Substitutions in a nanobody against a teleost PDZ domain

The target was a PDZ domain-containing protein from Teleostei: MAKVIQKKNHWTTKVNECAVLKDAPGDLNVQLLGGAENGEFAFIGQVNEDIVIYKNGKLTEGELILEVENLSISGLPLYDVQTVINNCKGPVRLKTVRQGKR

The starting nanobody, numbered sequentially along its chain, was: QVQLVESGGGLVQAGGSLRLSCAASGFTFPVWRMEWYRQAPGKEREGLAAVNRKGHGTRYADSVKGRFTISRDNAKNTVYLQMNSLKPEDTAVYYCNVYAISKSDDLYEYWGQGTQVTVSA

Co-folded model of the target and the binder:
Amino acid sequence: MAKVIQKKNHWTTKVNECAVLKDAPGDLNVQLLGGAENGEFAFIGQVNEDIVIYKNGKLTEGELILEVENLSISGLPLYDVQTVINNCKGPVRLKTVRQGKR
Amino acid sequence: QVQLVESGGGLVQAGGSLRLSCAASGFTFPVWRMEWYRQAPGKEREGLAAVNRKGHGTRYADSVKGRFTISRDNAKNTVYLQMNSLKPEDTAVYYCNVYAISKSDDLYEYWGQGTQVTVSA
């Protein structure tokens, strides 16, 4: 009789929280990629480090986006995620998580 | 003590040009993003333009793109707004907005008192 040892995955589960200030024209200066229309979760692309401003926290390229303004965005197309962001009047709160095993 | 002083507003005929300035002084750490906003009577404040900390990257609202140009002089901590092809709907109080970030990553936001721009038909 074989004994199977079920090892827990050591994926980081640390949720990163941040608030990003929109610039005057309304952009976060953070690239959003993926989304349900691409068969992917939404994730953070390039961050424009010379202009982006965080009220708190920070974002790193590749982080999966779990929530925007306390709304779960799982399963949403990128257009809808962007629409939620566009409609925020103040700093945009995001919850993210690092992808993959590292 | 930090101060932001806008200047360059006034009365101008439609089709004309104005250059706004906002001199930022009293900072003890680097100025980051600098921006321009405006507010017309009875309307919400509208964001117009932003320039990155280095002065090379600029962003504009669609309502002013192609007519307005933001720039900055980091030696003087001064941000400018060149406004061309002005229209009556550009009439508003114009505000500069400046962000500074301390070594401990504390964020500070500053606003000027505004300068009036009036564009006559």
């Amino acid at each position: 009789m074989a004994k199977v040892i079920q090892k827990k995955n050591h994926w980081t589960t640390k949720v990163n929280e941040c608030a990003v200030l929109k610039d005057a024209p309304g952009d976060l200066n953070v690239q959003l990629l993926g989304g349900a229309e691409n068969g992917e979760f939404a994730f953070i692309g390039q961050v424009n480090e010379d202009i982006v401003i965080y009220k708190n926290g920070k974002l790193t390229e590749g982080e999966l986006i779990l929530e925007v303004e306390n709304l779960s965005i799982s399963g949403l197309p990128l257009y809808d995620v962007q629409t939620v962001i566009n409609n925020c009047k103040g700093p945009v709160r995001l919850k993210t998580v690092r992808q993959g095993k590292r | 003590q930090v101060q932001l002083v806008e200047s360059g507003g006034g009365l101008v005929q439609a089709g004309g040009s104005l250059r706004l300035s906002c001199a930022a002084s009293g900072f003890t750490f680097p100025v980051w993003r600098m921006e321009w906003y405006r507010q017309a009577p009875g309307k919400e404040r509208e964001g117009l333009a932003a320039v990155n900390r280095k002065g090379h990257g600029t962003r504009y609202a669609d309502s002013v793109k192609g007519r307005f140009t933001i720039s900055r002089d980091n030696a003087k901590n001064t941000v400018y707004l060149q406004m061309n092809s002005l229209k009556p709907e550009d009439t508003a109080v114009y505000y500069c907005n400046v962000y500074a970030i301390s070594k401990s990553d504390d964020l500070y936001e500053y606003w000027g008192q505004g300068t009036q721009v009036t564009v006559s038909a």

All structures, and all verdicts on whether binding rose, fell or held steady, were computed rather than measured.

The first candidate combined G47S, L48V and Y99I and badly underperformed the starting design, the initial reference, in silico. It could not be placed reliably on the target. Framework residues G47 and L48 had only grazed target A24 and P25, whereas Y99 in CDR3 had rested against target L21 and I53. Losing a broad ring from that hydrophobic patch may have mattered, but the framework changes could equally have been responsible.

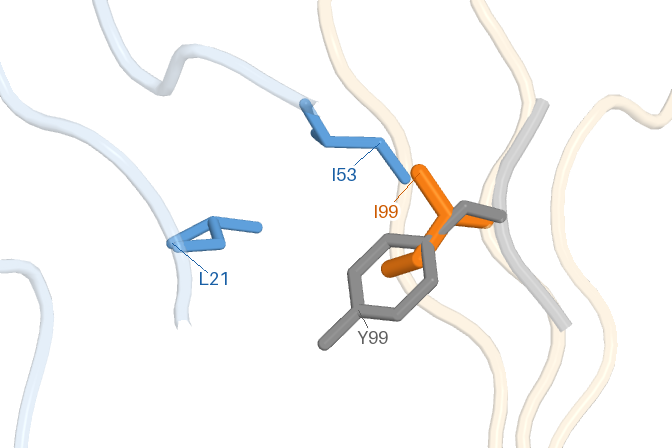
Y99I near target L21 and I53, with the variant overlaid on the earlier pose; in close-ups the old side chain is gray, the new one orange and the target blue. In every panel, a dashed line is a polar contact in that particular model; the text follows the consensus of the predictions, so the two can differ.

G47A, A49V and R53K together were predicted to impair binding severely. No dependable complex emerged. R53 in CDR2 had formed a salt bridge and a backbone hydrogen bond with target D50. Lysine kept the positive charge, so suspicion fell more on the added framework bulk near target A24 and P25.

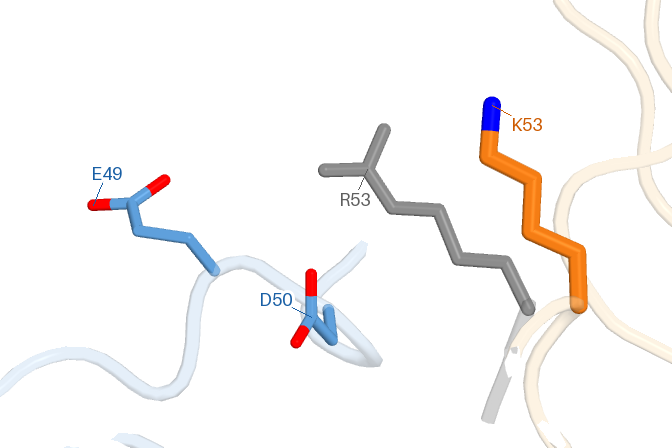
R53K beside target E49 and D50, with the variant overlaid on the earlier pose.

A candidate carrying N52R and Y99E also fell far short in silico. Its binding mode was unresolved. N52 in CDR2 had nestled against target D50 and I51, where arginine might not have fitted, and glutamate brought a charge to the position facing hydrophobic target L21 and I53.

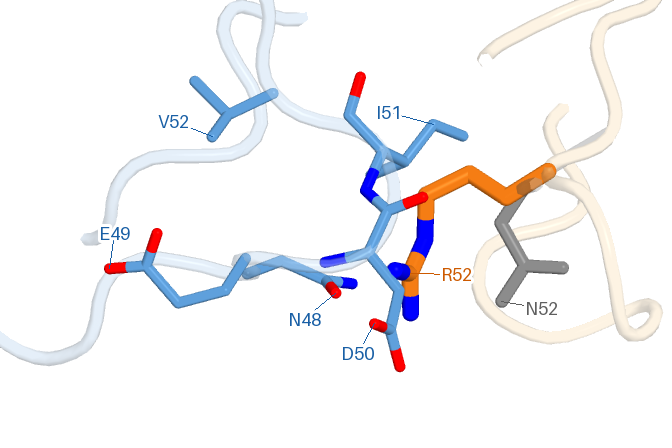
N52R near target D50 and I51, with the variant overlaid on the earlier pose.

Pairing Y99N with L107F was predicted to weaken binding greatly. N99 kept contact with target L21 but lost I53, while F107, also in CDR3, reached both where leucine had touched only I53. A ring at 107 apparently could not stand in for one at 99, although neither substitution was tested alone.

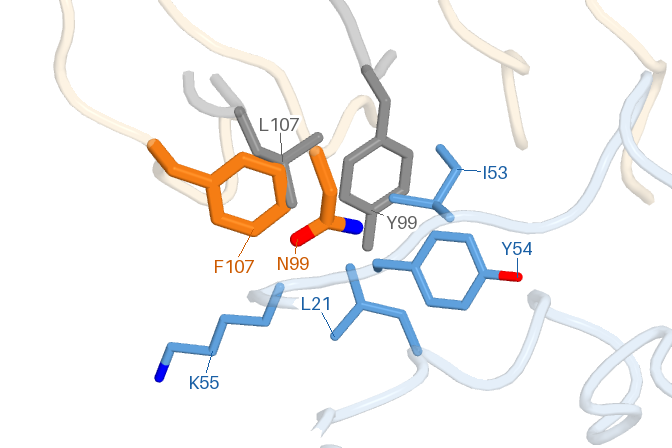
L107F and Y99N with target L21, I53, Y54 and K55.

With G47N, K54R and Y99P, the nanobody underperformed by a wide margin in silico. The modelled placement was too uncertain to interpret. Arginine could in principle have preserved the salt bridge from K54 in CDR2 to target D50, but proline removed the ring at 99 and constrained the backbone, while asparagine enlarged position 47.

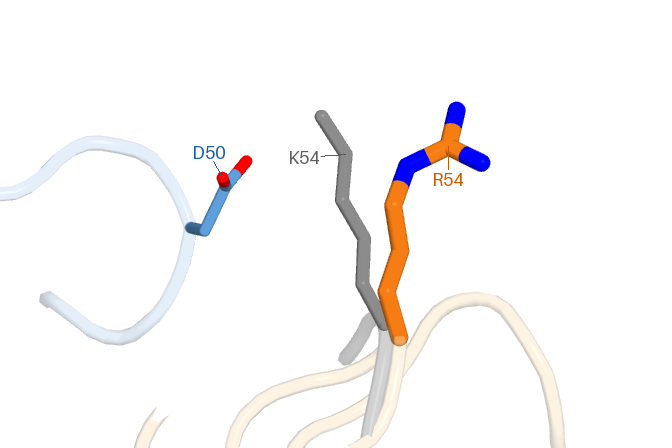
K54R beside target D50, with the variant overlaid on the earlier pose.

The combination of G47Y, A49L and N52D brought a steep predicted loss of binding. It too lacked a credible pose. Two tiny framework residues near target A24 and P25 had become bulky, and position 52 now carried a negative charge that could repel target D50. The starting design remained the reference.

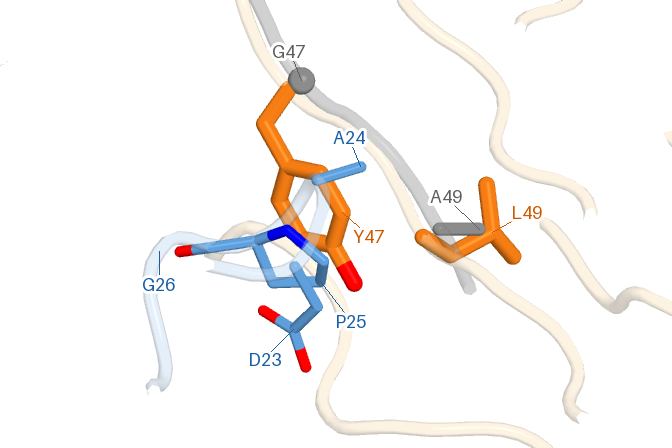
G47Y and A49L near target D23 through G26, with the variant overlaid on the earlier pose.

N52S, R53K and I101V together were predicted to improve binding. S52 retained the contacts with target D50 and I51 and added a hydrogen bond to D50. K53 kept its backbone hydrogen bond to that aspartate, and binder K54 gained one, although both positions lost their salt bridges. Position 101 in CDR3 had no consistent contact before or after. Well-placed hydrogen bonds thus seemed to matter more here than charge pairing, though no single substitution could be credited. All three were carried into the new reference.

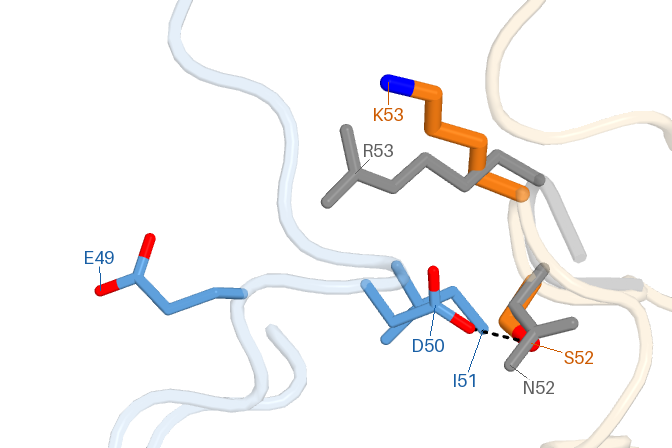
N52S and R53K with target E49, D50 and I51.

The candidate with K54S and D105G performed on a par with this reference in silico. S54 kept the backbone hydrogen bond to target D50 and traded lysine's packing for another hydrogen bond, perhaps an even exchange. Neither residue at CDR3 position 105 engaged the target consistently. The pair was not adopted.

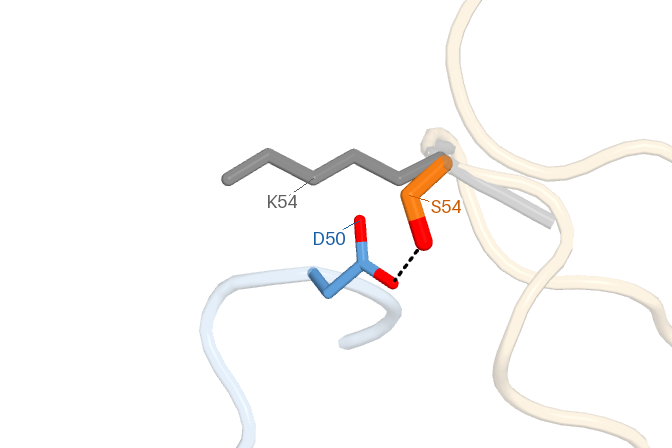
K54S beside target D50.

Introducing A50H, S52Y and G55R in CDR2 was predicted to impair binding sharply. No trustworthy arrangement was found. Binder A50 had lain against target D23, S52 had hydrogen-bonded to target D50, and G55 had just brushed it. Three large side chains in place of small ones probably crowded this surface.

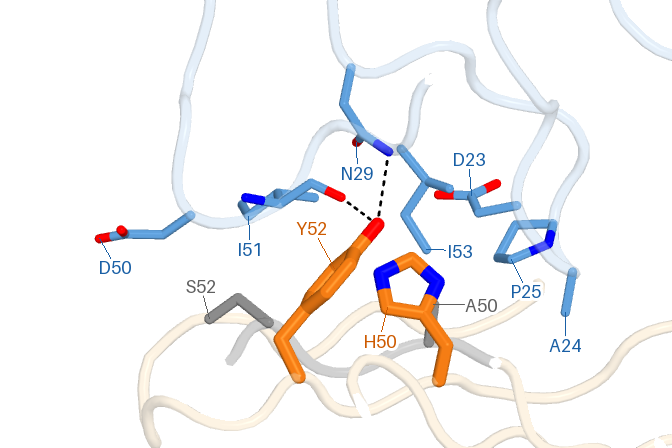
S52Y and A50H with target residues including D23, D50 and I51.

Y99F with L107V left predicted binding essentially unchanged. Both positions had touched target L21 and I53 in the reference, and both now touched only I53. The tyrosine hydroxyl therefore appeared dispensable with the ring retained. The reference stayed the same.

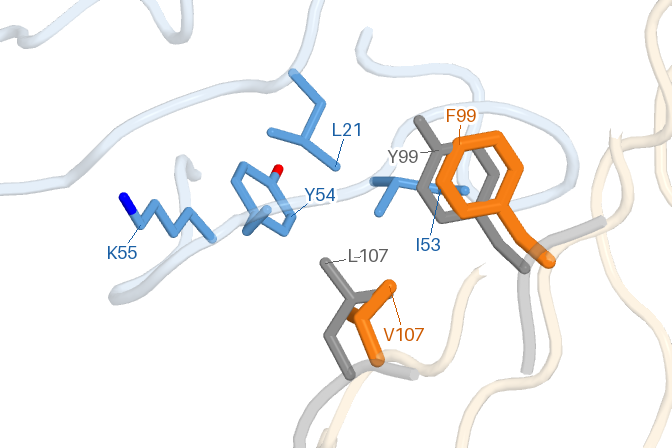
L107V and Y99F with target L21, I53, Y54 and K55.

A candidate bearing K53D and Y99W underperformed in silico. W99 still covered target L21 and I53, but binder D53 lost the backbone hydrogen bond to target D50 and set a like charge beside it. Binder K54 also let go of D50, while R59 gained a hydrogen bond to target N29. Repulsion was the likelier explanation, although tryptophan could have contributed.

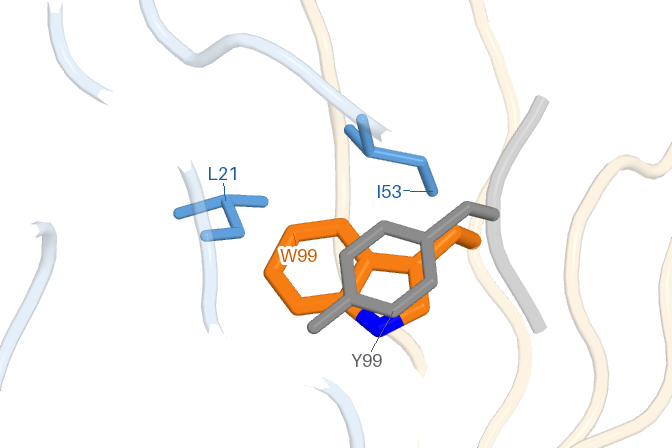
Y99W with target L21 and I53.

Combining K54S and Y99F outperformed the reference in silico. S54 again added a hydrogen bond to target D50 alongside the backbone one. F99 stayed against target L21, but both it and binder L107 lost contact with target I53. Each substitution had appeared earlier in a neutral pair, and the contacts did not fully explain their joint benefit. This candidate became the reference.

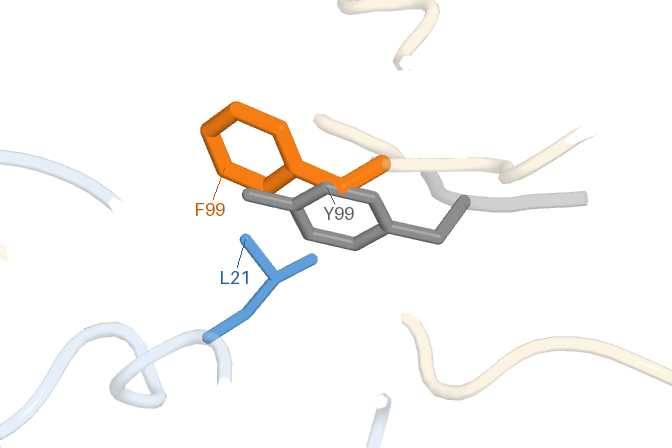
Y99F beside target L21, with the earlier binder overlaid on the new pose.

G47D plus V101F caused a large drop in predicted binding. The complex could not be modelled with confidence. In the reference, V101 now lay against target K55, where phenylalanine may have been too big. Aspartate also replaced the glycine near target A24 and P25, and every candidate altering G47 had fared badly, though always with other substitutions present.

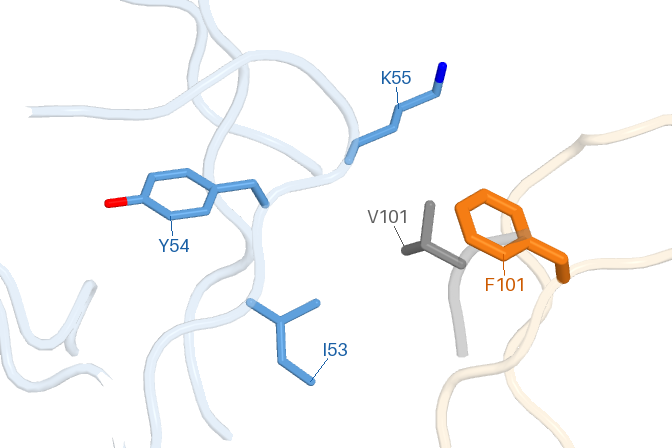
V101F near target I53, Y54 and K55, with the variant overlaid on the earlier pose.

K53H and L107W jointly underperformed the reference heavily in silico. H53 hardly reached target D50, and positions 53 and 54 both lost their backbone hydrogen bonds to it, although binder G57 gained one. W107 left target L21 for K55 and P91. These new contacts apparently did not compensate for the disturbed CDR2.

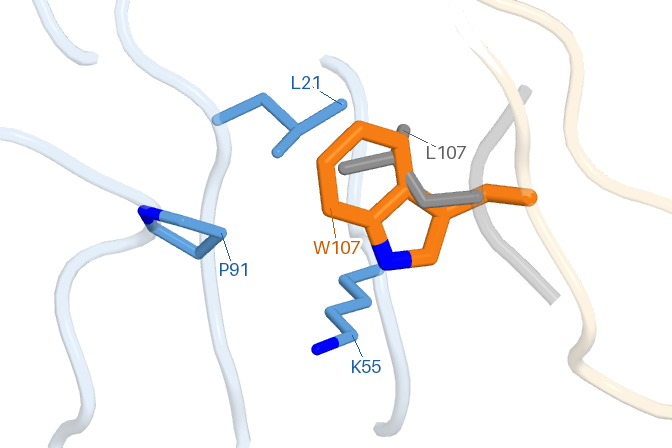
L107W with target L21, K55 and P91.

K53H alongside S54Y was likewise predicted to impair binding substantially. H53 again lost its hold on target D50. Binder Y54 kept the backbone hydrogen bond but replaced serine's additional one with packing, while F99 and L107 regained target I53. The recurring loss suggested that histidine suited position 53 poorly, without isolating its effect.

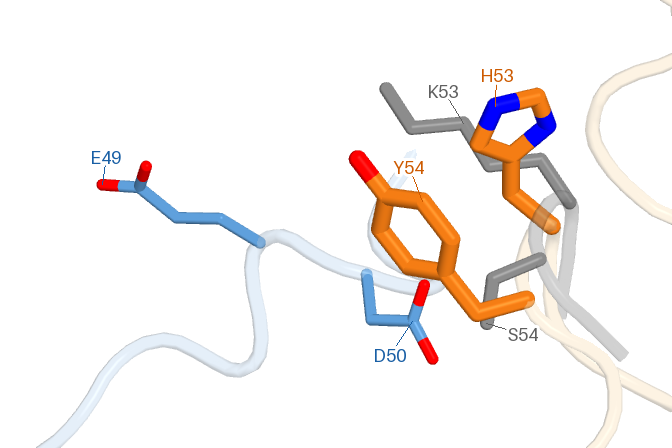
K53H and S54Y with target E49 and D50.

K53R with D105G made no appreciable difference in silico. R53 kept the contacts with target D50 and added hydrogen bonds to the backbone of target E49, D50 and V52. In this reference, D105 had hydrogen-bonded through the backbone with target K55 and touched N56, whereas glycine only skimmed K55. Gain and loss may have cancelled, and the reference was retained.

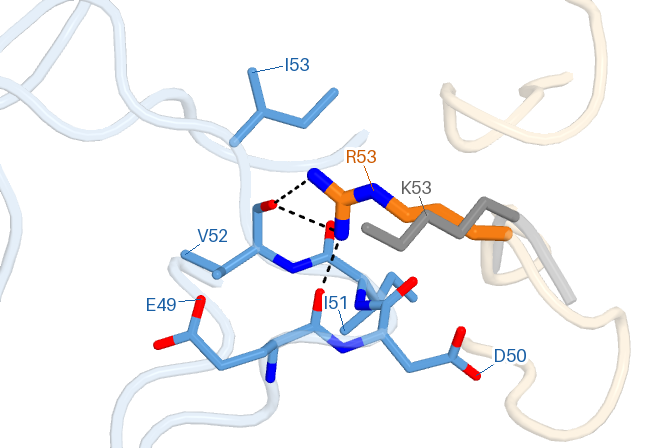
K53R with target E49 through I53.

The best design overall carried N52S, R53K, K54S, Y99F and I101V. It far outperformed the starting nanobody in silico and had a confidently modelled interface. Its sequence was: QVQLVESGGGLVQAGGSLRLSCAASGFTFPVWRMEWYRQAPGKEREGLAAVSKSGHGTRYADSVKGRFTISRDNAKNTVYLQMNSLKPEDTAVYYCNVFAVSKSDDLYEYWGQGTQVTVSA

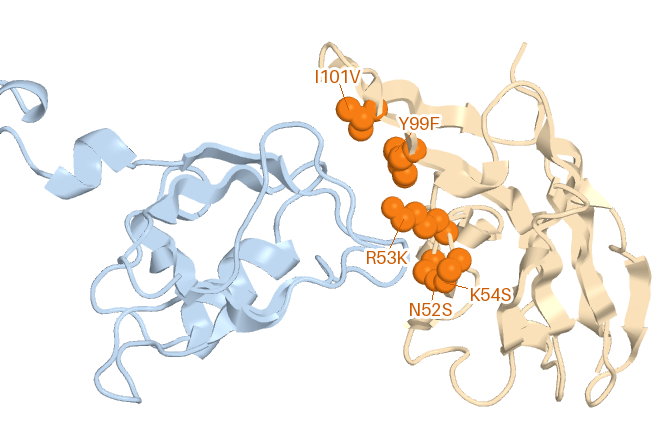
The whole final complex, with the target pale blue, the binder pale orange and side chains differing from the start as orange spheres.

The predictions favored a CDR2 that surrounded target D50 with hydrogen bonds, using small serines at 52 and 54 and lysine or arginine at 53. In CDR3 they favored an aromatic ring at 99 and a modest aliphatic residue at 107, facing target L21 and I53, with V101 and D105 meeting target K55.

Unvaried binder residues supplied the rest of the modelled interface. W32 lay against target I53, R33 hydrogen-bonded to the backbone of target K22 and I51, E35 and Y37 met target A24, and R59 formed salt bridges with target D23 and D27.

The predictions disfavored replacing G47, enlarging positions 49, 50, 52 or 101, placing acidic residues beside target D50 or histidine at 53, removing the ring at 99, and adding one at 107. Because every candidate carried several substitutions, these were patterns across combinations rather than proven effects of single residues.